The target is the type-1 EIIB domain of the glucose-specific PTS component EIIBCA from Corynebacterium glutamicum: MASKLTTTSQHILENLGGPDNITSMTHCATRLRFQVKDQSIVDQQEIDSDPSVLGVVPQGSTGMQVVMGGSVANYYQEILKLDGMKHFA

The starting binder is a nanobody of 118 residues: QVQLVESGGGLVQPGGSLRLSCAASGFSVSDSAMTWVRQAPGKGPEWIAVILENGRAFRTDSTKGRFTISRDNAKNTLYLQMTSLKPEDTALYYCAKESENGLDWAYRGPGTQVTVSS

A model of the two together, with the target as the first chain:
């Protein structure tokens, strides 16, 4: 049974359009910060529906921020472990 | 140079209210994400709230909606409005400017002490 950390991380990545849509990933103190190839395929409402996600904030034409709060580093590290994401490390 | 100076802390009875201020200099509070963090004795830092450049604000569920972050761009000041204070809210409260690299608090103030006790 996958942990809540893993389940939320997979759900975020899937609804960002998967690894092929991600051009960069970092985080700040509270937010995951993505650049994406195509913002229009990001399902912001689905990401925002996760209980661990506080909000989703598009930035410019390619940026997508996912507000996680104080636990953001844990989600960042978990997403790095997912298939297709390890090269961002 | 970037400076942040908190004020407004003090001793307050349970159920009381306080408004903390964070006076910023060396940058505009609207140009960066700004945050409040608290640290209680014997505990690690706990994130409370963030206000983004665009004005959207997010807060931790642990305070049950009792604390509200805001800013006044004309005064270059960040605020934390605290209501229904409880003894477990006793902590050093400080503001911080978030860094773009995500790994540190780019700048923080020295903090203001809030003590909730009867």

The site consists of a target loop, Cys28 to Thr30, and the strands around it. Residues are numbered sequentially along each chain, not by an antibody scheme. On the nonpolar side of the site, the binder's framework Trp47 rests on target Thr30, Leu54, Gly69 and Gly70, while Phe58 of CDR2 covers target Leu54, Gly55, Val57 and Val67. On the polar side, Glu98 and Glu100 of CDR3 form salt bridges with target Arg31 and Arg33, respectively, and the backbone of binder Gly102 hydrogen-bonds to target His27. All structures and binding effects here are computed, not measured. Each trial mutates the incumbent, the best design so far.

Trial 1 combines R56Q and G102N, and is computed to be neutral. Binder residue 56 trades a hydrogen bond to the backbone of target Val56 for packing on neighboring Val57. Asn102 loses the glycine's bonds to target His27 and only grazes Cys28. New packing by binder Glu100 on target Arg33, and by binder Leu103 on target His27, may compensate. The starting design remains the incumbent.

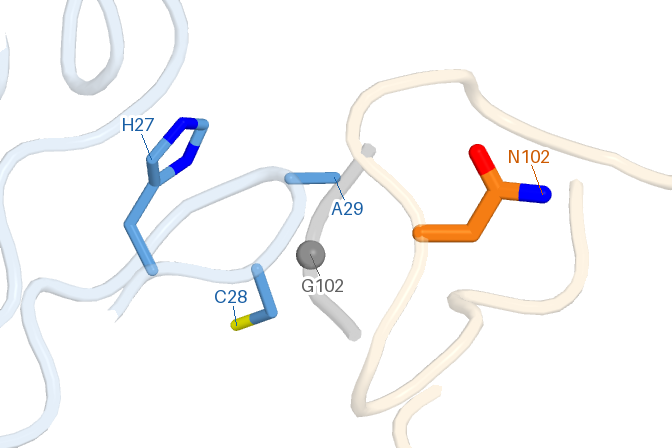
G102N is shown with the old residue in gray, the new in orange, and target His27, Cys28 and Ala29 in blue. Here and below, any dashes link polar atoms that lie close in one sampled model; the discussion ignores those that don't recur across predictions.

In trial 2, N101G and L103P are expected to make little difference, and neither is kept. The backbone bond to target His27 passes from binder Gly102 to the new Gly101. Pro103 packs against target His27 and Ala73, whereas the leucine only brushed the histidine. CDR3 thus appears to have more than one way to meet this strand.

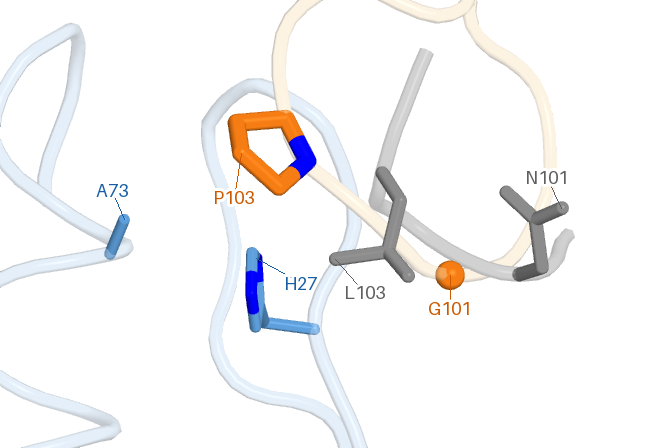
L103P and N101G are shown beside target His27 and Ala73.

Trial 3 introduces L52Y, F58V and S99W, a set computed to be strongly unfavorable. Previously, binder Leu52 lay against target Arg31, binder Phe58 covered the nonpolar patch, and binder Ser99 skimmed target Cys28. The mutant cannot be placed reliably on the target. Lost coverage at 58 and crowding at 52 or 99 are plausible causes that this trial cannot separate.

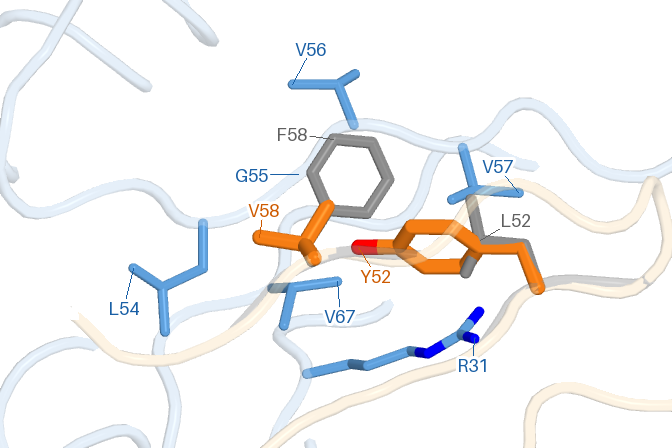
L52Y and F58V are shown with target Arg31, Leu54 to Val57 and Val67, the old binder overlaid on the new pose.

N101G and G102S, in trial 4, leave predicted binding about the same. Gly101 gives up the asparagine's faint contact with target Thr26 and His27, and Ser102 lightly touches target His27 and Cys28 without the former hydrogen bonds. Binder Leu103 settles against the histidine, perhaps offsetting that loss. The incumbent stands.

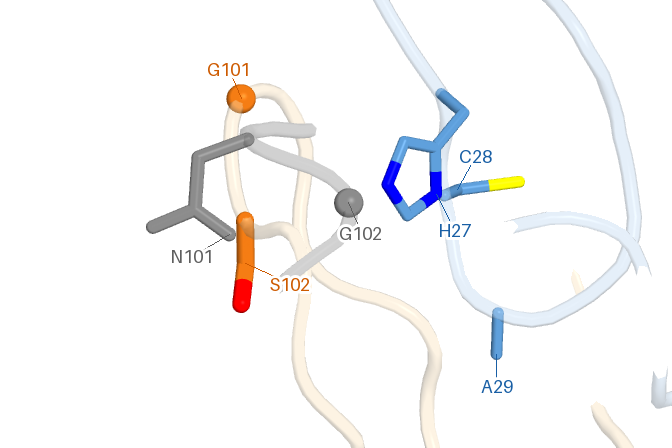
G102S and N101G are shown near target His27, Cys28 and Ala29.

Trial 5 pairs E53W with G102K and is expected to hurt, though with some doubt. Trp53 packs on target Gln59 instead of grazing Arg31, while Lys102 loses the bonds to target His27 and scarcely reaches Arg33. Binder Glu100 gains polar contacts, but binder Glu98 releases target Ala29 and Thr30. Removing an acid and adding a base may suit this arginine-bearing surface poorly.

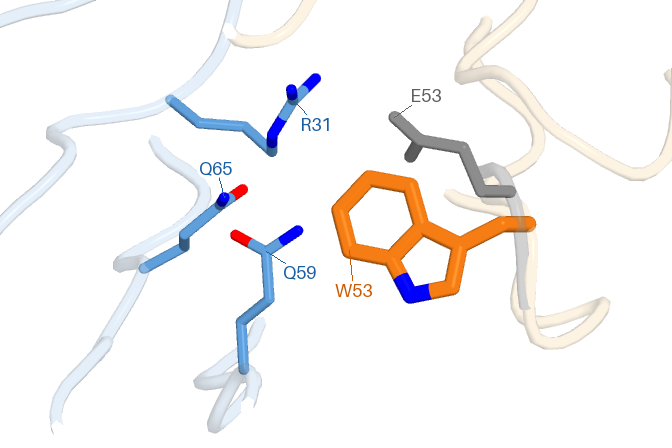
E53W is shown with target Arg31, Gln59 and Gln65.

For trial 6, A33D with L103Y is computed to be neutral and is not retained. Both original residues made only marginal contact. Binder Asp33 now forms a salt bridge with target Arg31, and Tyr103 lies on target Ala29 and Ala73, although binder Glu98 loses its packing on Ala29. Even chemically sensible new contacts need not improve the prediction.

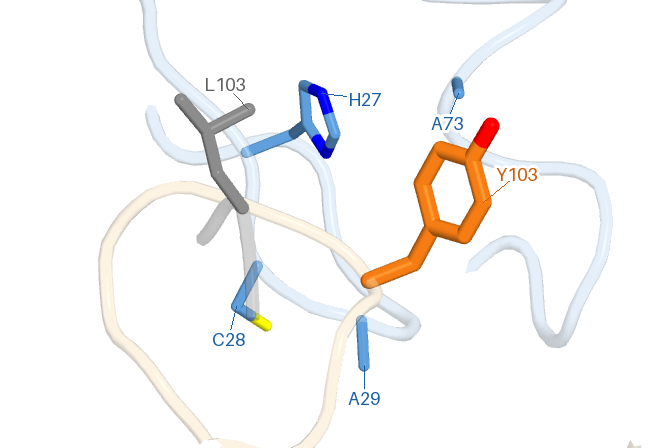
L103Y is shown with target His27, Cys28, Ala29 and Ala73, the old binder overlaid on the new pose.

Trial 7 isolates R56Q, which is expected neither to help nor to hurt. Again, the hydrogen bond to the backbone of target Val56 gives way to packing on Val57. The arginine's bond seems replaceable, but the incumbent is unchanged.

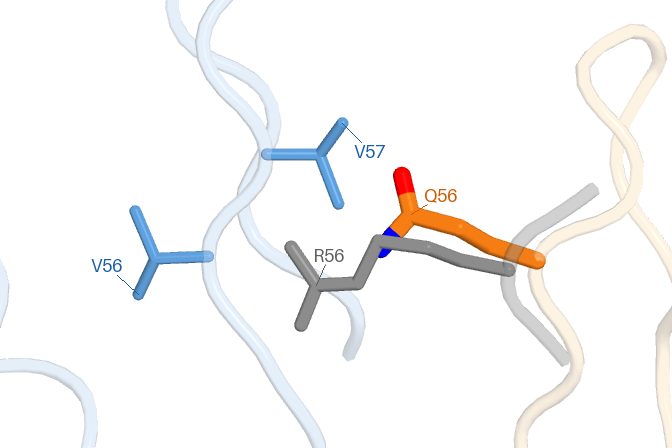
R56Q is shown beside target Val56 and Val57.

R59I, in trial 8, is computed to be unfavorable. Binder Arg59 only grazed target Leu54, and the isoleucine makes no lasting contact. Elsewhere, binder Trp47 loses its packing on Leu54, and the bond between the backbones of binder Gly102 and target His27 disappears. The arginine may therefore help position other binder residues.

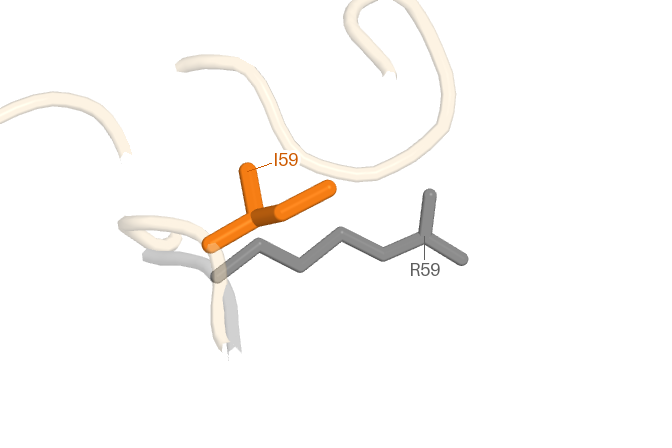
R59I is shown with no target residue close enough to draw.

In trial 9, A33S is expected to hurt. Like the alanine, the serine hardly touches target Arg31. However, binder Glu98 loses its packing on target Ala29 and its hydrogen bond to Thr30, and binder Gly102 switches backbone partners from target His27 to Ala29. A small change in CDR1 appears to disturb the seating of CDR3.

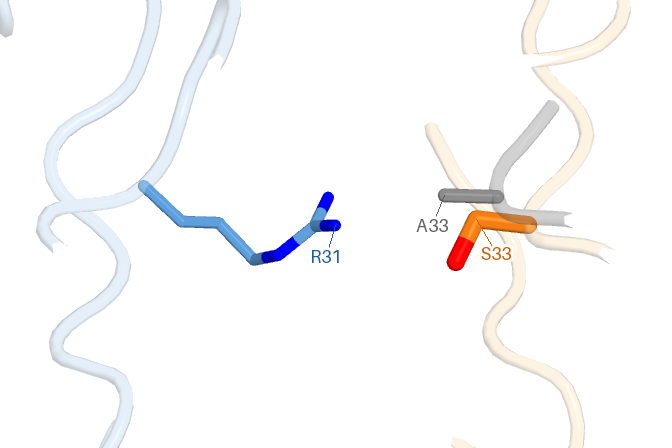
A33S is shown beside target Arg31.

Trial 10 makes F58S and G102L, which are expected to hurt greatly. No dependable pose emerges. Serine is too small and polar to replace a phenyl ring on the patch around target Leu54, and leucine may hinder the backbone's approach to target His27. Either mutation could be responsible.

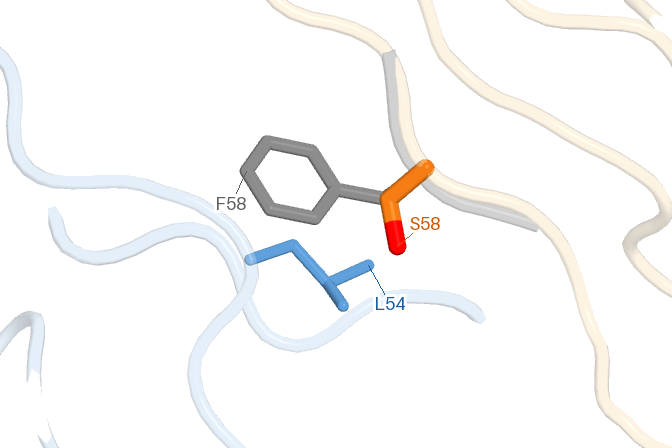
F58S is shown with target Leu54, the old binder overlaid on the new pose.

F58R alone, in trial 11, is computed to be strongly unfavorable. Once more the complex has no reliable geometry, so a single mutation here is enough to undo the predicted interface. The likely reason is that a flexible, charged side chain cannot stand in for a flat, nonpolar ring over target Leu54, Gly55, Val57 and Val67.

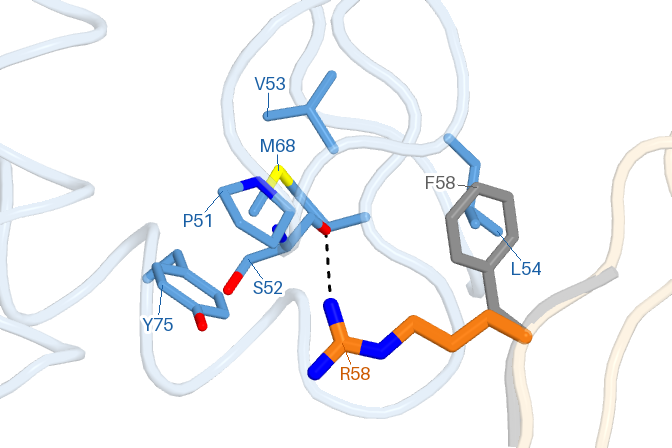
F58R is shown with target Pro51 to Leu54, Met68 and Tyr75, the old binder overlaid on the new pose.

Trial 12 combines R56Q, L103P and W105Y, and is computed to be favorable, giving a new incumbent. Gln56 loses the bond to target Val56 and only brushes Val57. Pro103 packs on target His27, which the leucine scarcely reached, and Tyr105 preserves the tryptophan's contact with target Ala29. Proline may steady CDR3, and the smaller aromatic ring may fit more easily. Yet R56Q alone and L103P with N101G were neutral, and W105Y is not isolated, so the credit belongs to the combination.

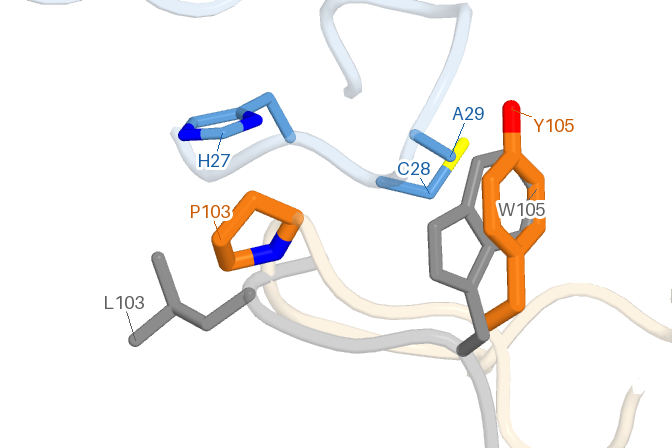
L103P and W105Y are shown with target His27, Cys28 and Ala29.

In trial 13, Q56N and the reversion P103L are expected to hurt severely. Neither new residue holds a steady contact, so the light touch on target Val57 and the packing on target His27 vanish. Binder Phe58 also loses Val57, and binder Glu98 no longer packs on target Ala29 or Thr30. This fits a role for proline in shaping the loop in this background, although Asn56 may contribute.

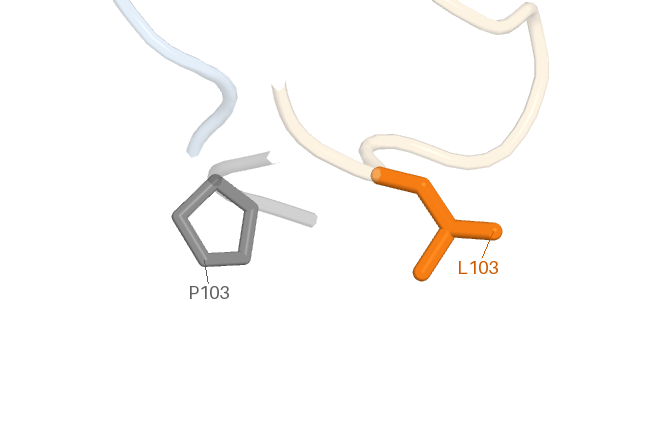
P103L is shown with the old binder overlaid on the new pose and no target residue within drawing range.

Trial 14 applies N101G alone, and the mutation is computed to be unfavorable. Binder Asn101 touched target Thr26, His27 and Arg33 only lightly, but the glycine has no persistent contact at all. Its neighbors also suffer: Gly102 loses its backbone bond to target His27, and Pro103 its packing there. Consecutive glycines may leave this version of the loop too mobile, although they were tolerated in trial 2.

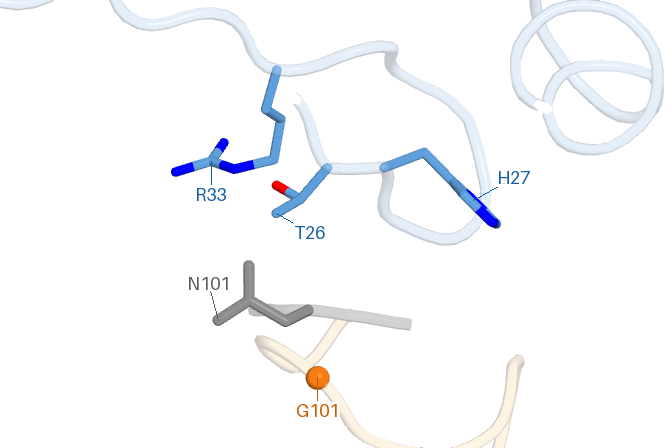
N101G is shown near target Thr26, His27 and Arg33.

G102S, in trial 15, is expected to help and joins the incumbent. The serine keeps the glycine's backbone bond to target His27, which it did not do in trial 4. Its own contacts therefore do not explain the gain. One possibility is that serine restricts the loop to a conformation already suited to the strand.

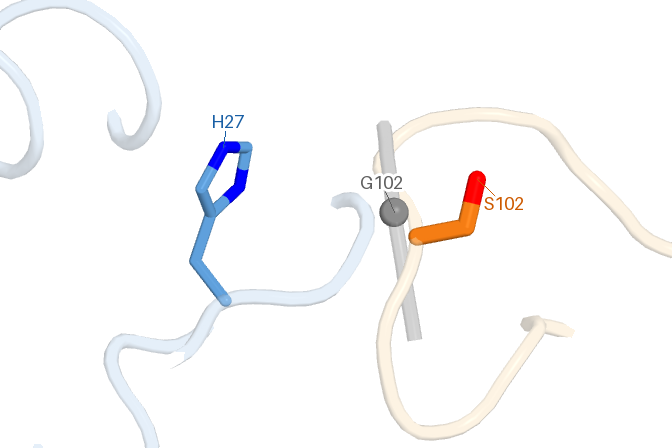
G102S is shown beside target His27.

Trial 16 pairs A33G with N101G, a combination that is computed to be favorable and is carried forward. Binder Gly33 still only grazes target Arg31. Residue 101 exchanges the asparagine's hydrogen bond and packing with target Thr26 for a backbone bond to His27. Binder Val50 and Glu98 gain packing on target Thr30 and Cys28, respectively, and binder Glu53 gains a salt bridge with target Arg33, while packing on target Val57 is lost. Since N101G hurt in trial 14, its effect may depend on Ser102 or Gly33, or the gain may come from A33G itself.

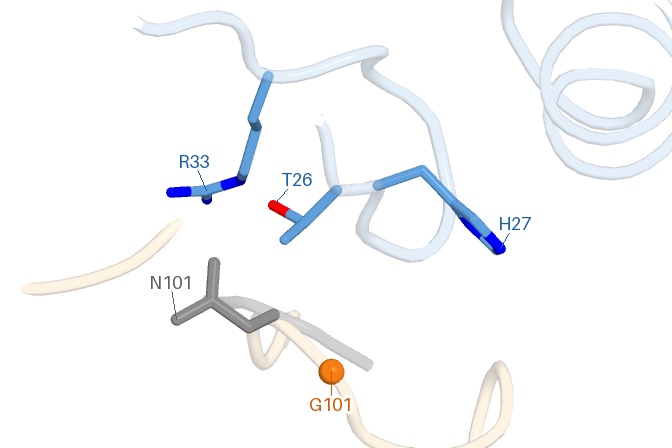
N101G is shown with target Thr26, His27 and Arg33.

The best design carries A33G, R56Q, N101G, G102S, L103P and W105Y, and is computed to be far more favorable than the start, with a confidently predicted interface. Its sequence is: QVQLVESGGGLVQPGGSLRLSCAASGFSVSDSGMTWVRQAPGKGPEWIAVILENGQAFRTDSTKGRFTISRDNAKNTLYLQMTSLKPEDTALYYCAKESEGSPDYAYRGPGTQVTVSS

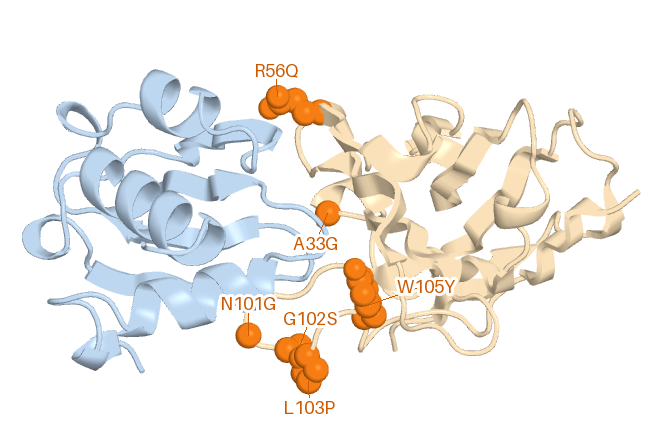
The whole complex is shown with the target in pale blue, the binder in pale orange and the mutated side chains as orange spheres.

For this target, the predictions favor aromatic cover on the nonpolar side of the site and acids on the basic side. Binder Trp47 and Phe58 supply the cover around target Leu54, supported nearby by binder Val50 and Leu52. Binder Glu53, Glu98 and Glu100 pair with target Arg31 and Arg33, and Glu98 also holds the target's Cys28 to Thr30 loop. In CDR3, the preferred arrangement is small residues at 101 and 102 followed by proline, presenting backbone to target His27, with Asp104 and an aromatic residue at 105 against target Ala29. Binder position 56 accepts arginine or glutamine.

The predictions argue most clearly against replacing Phe58, since every variant lacking it is computed to be far worse. They also disfavor serine at binder position 33 and isoleucine at 59, although neither position makes much direct contact, and, less certainly, a shift toward positive charge near the target arginines. Mutations at 101 to 103 are best judged together, because the same substitution can fare differently as the rest of the binder changes.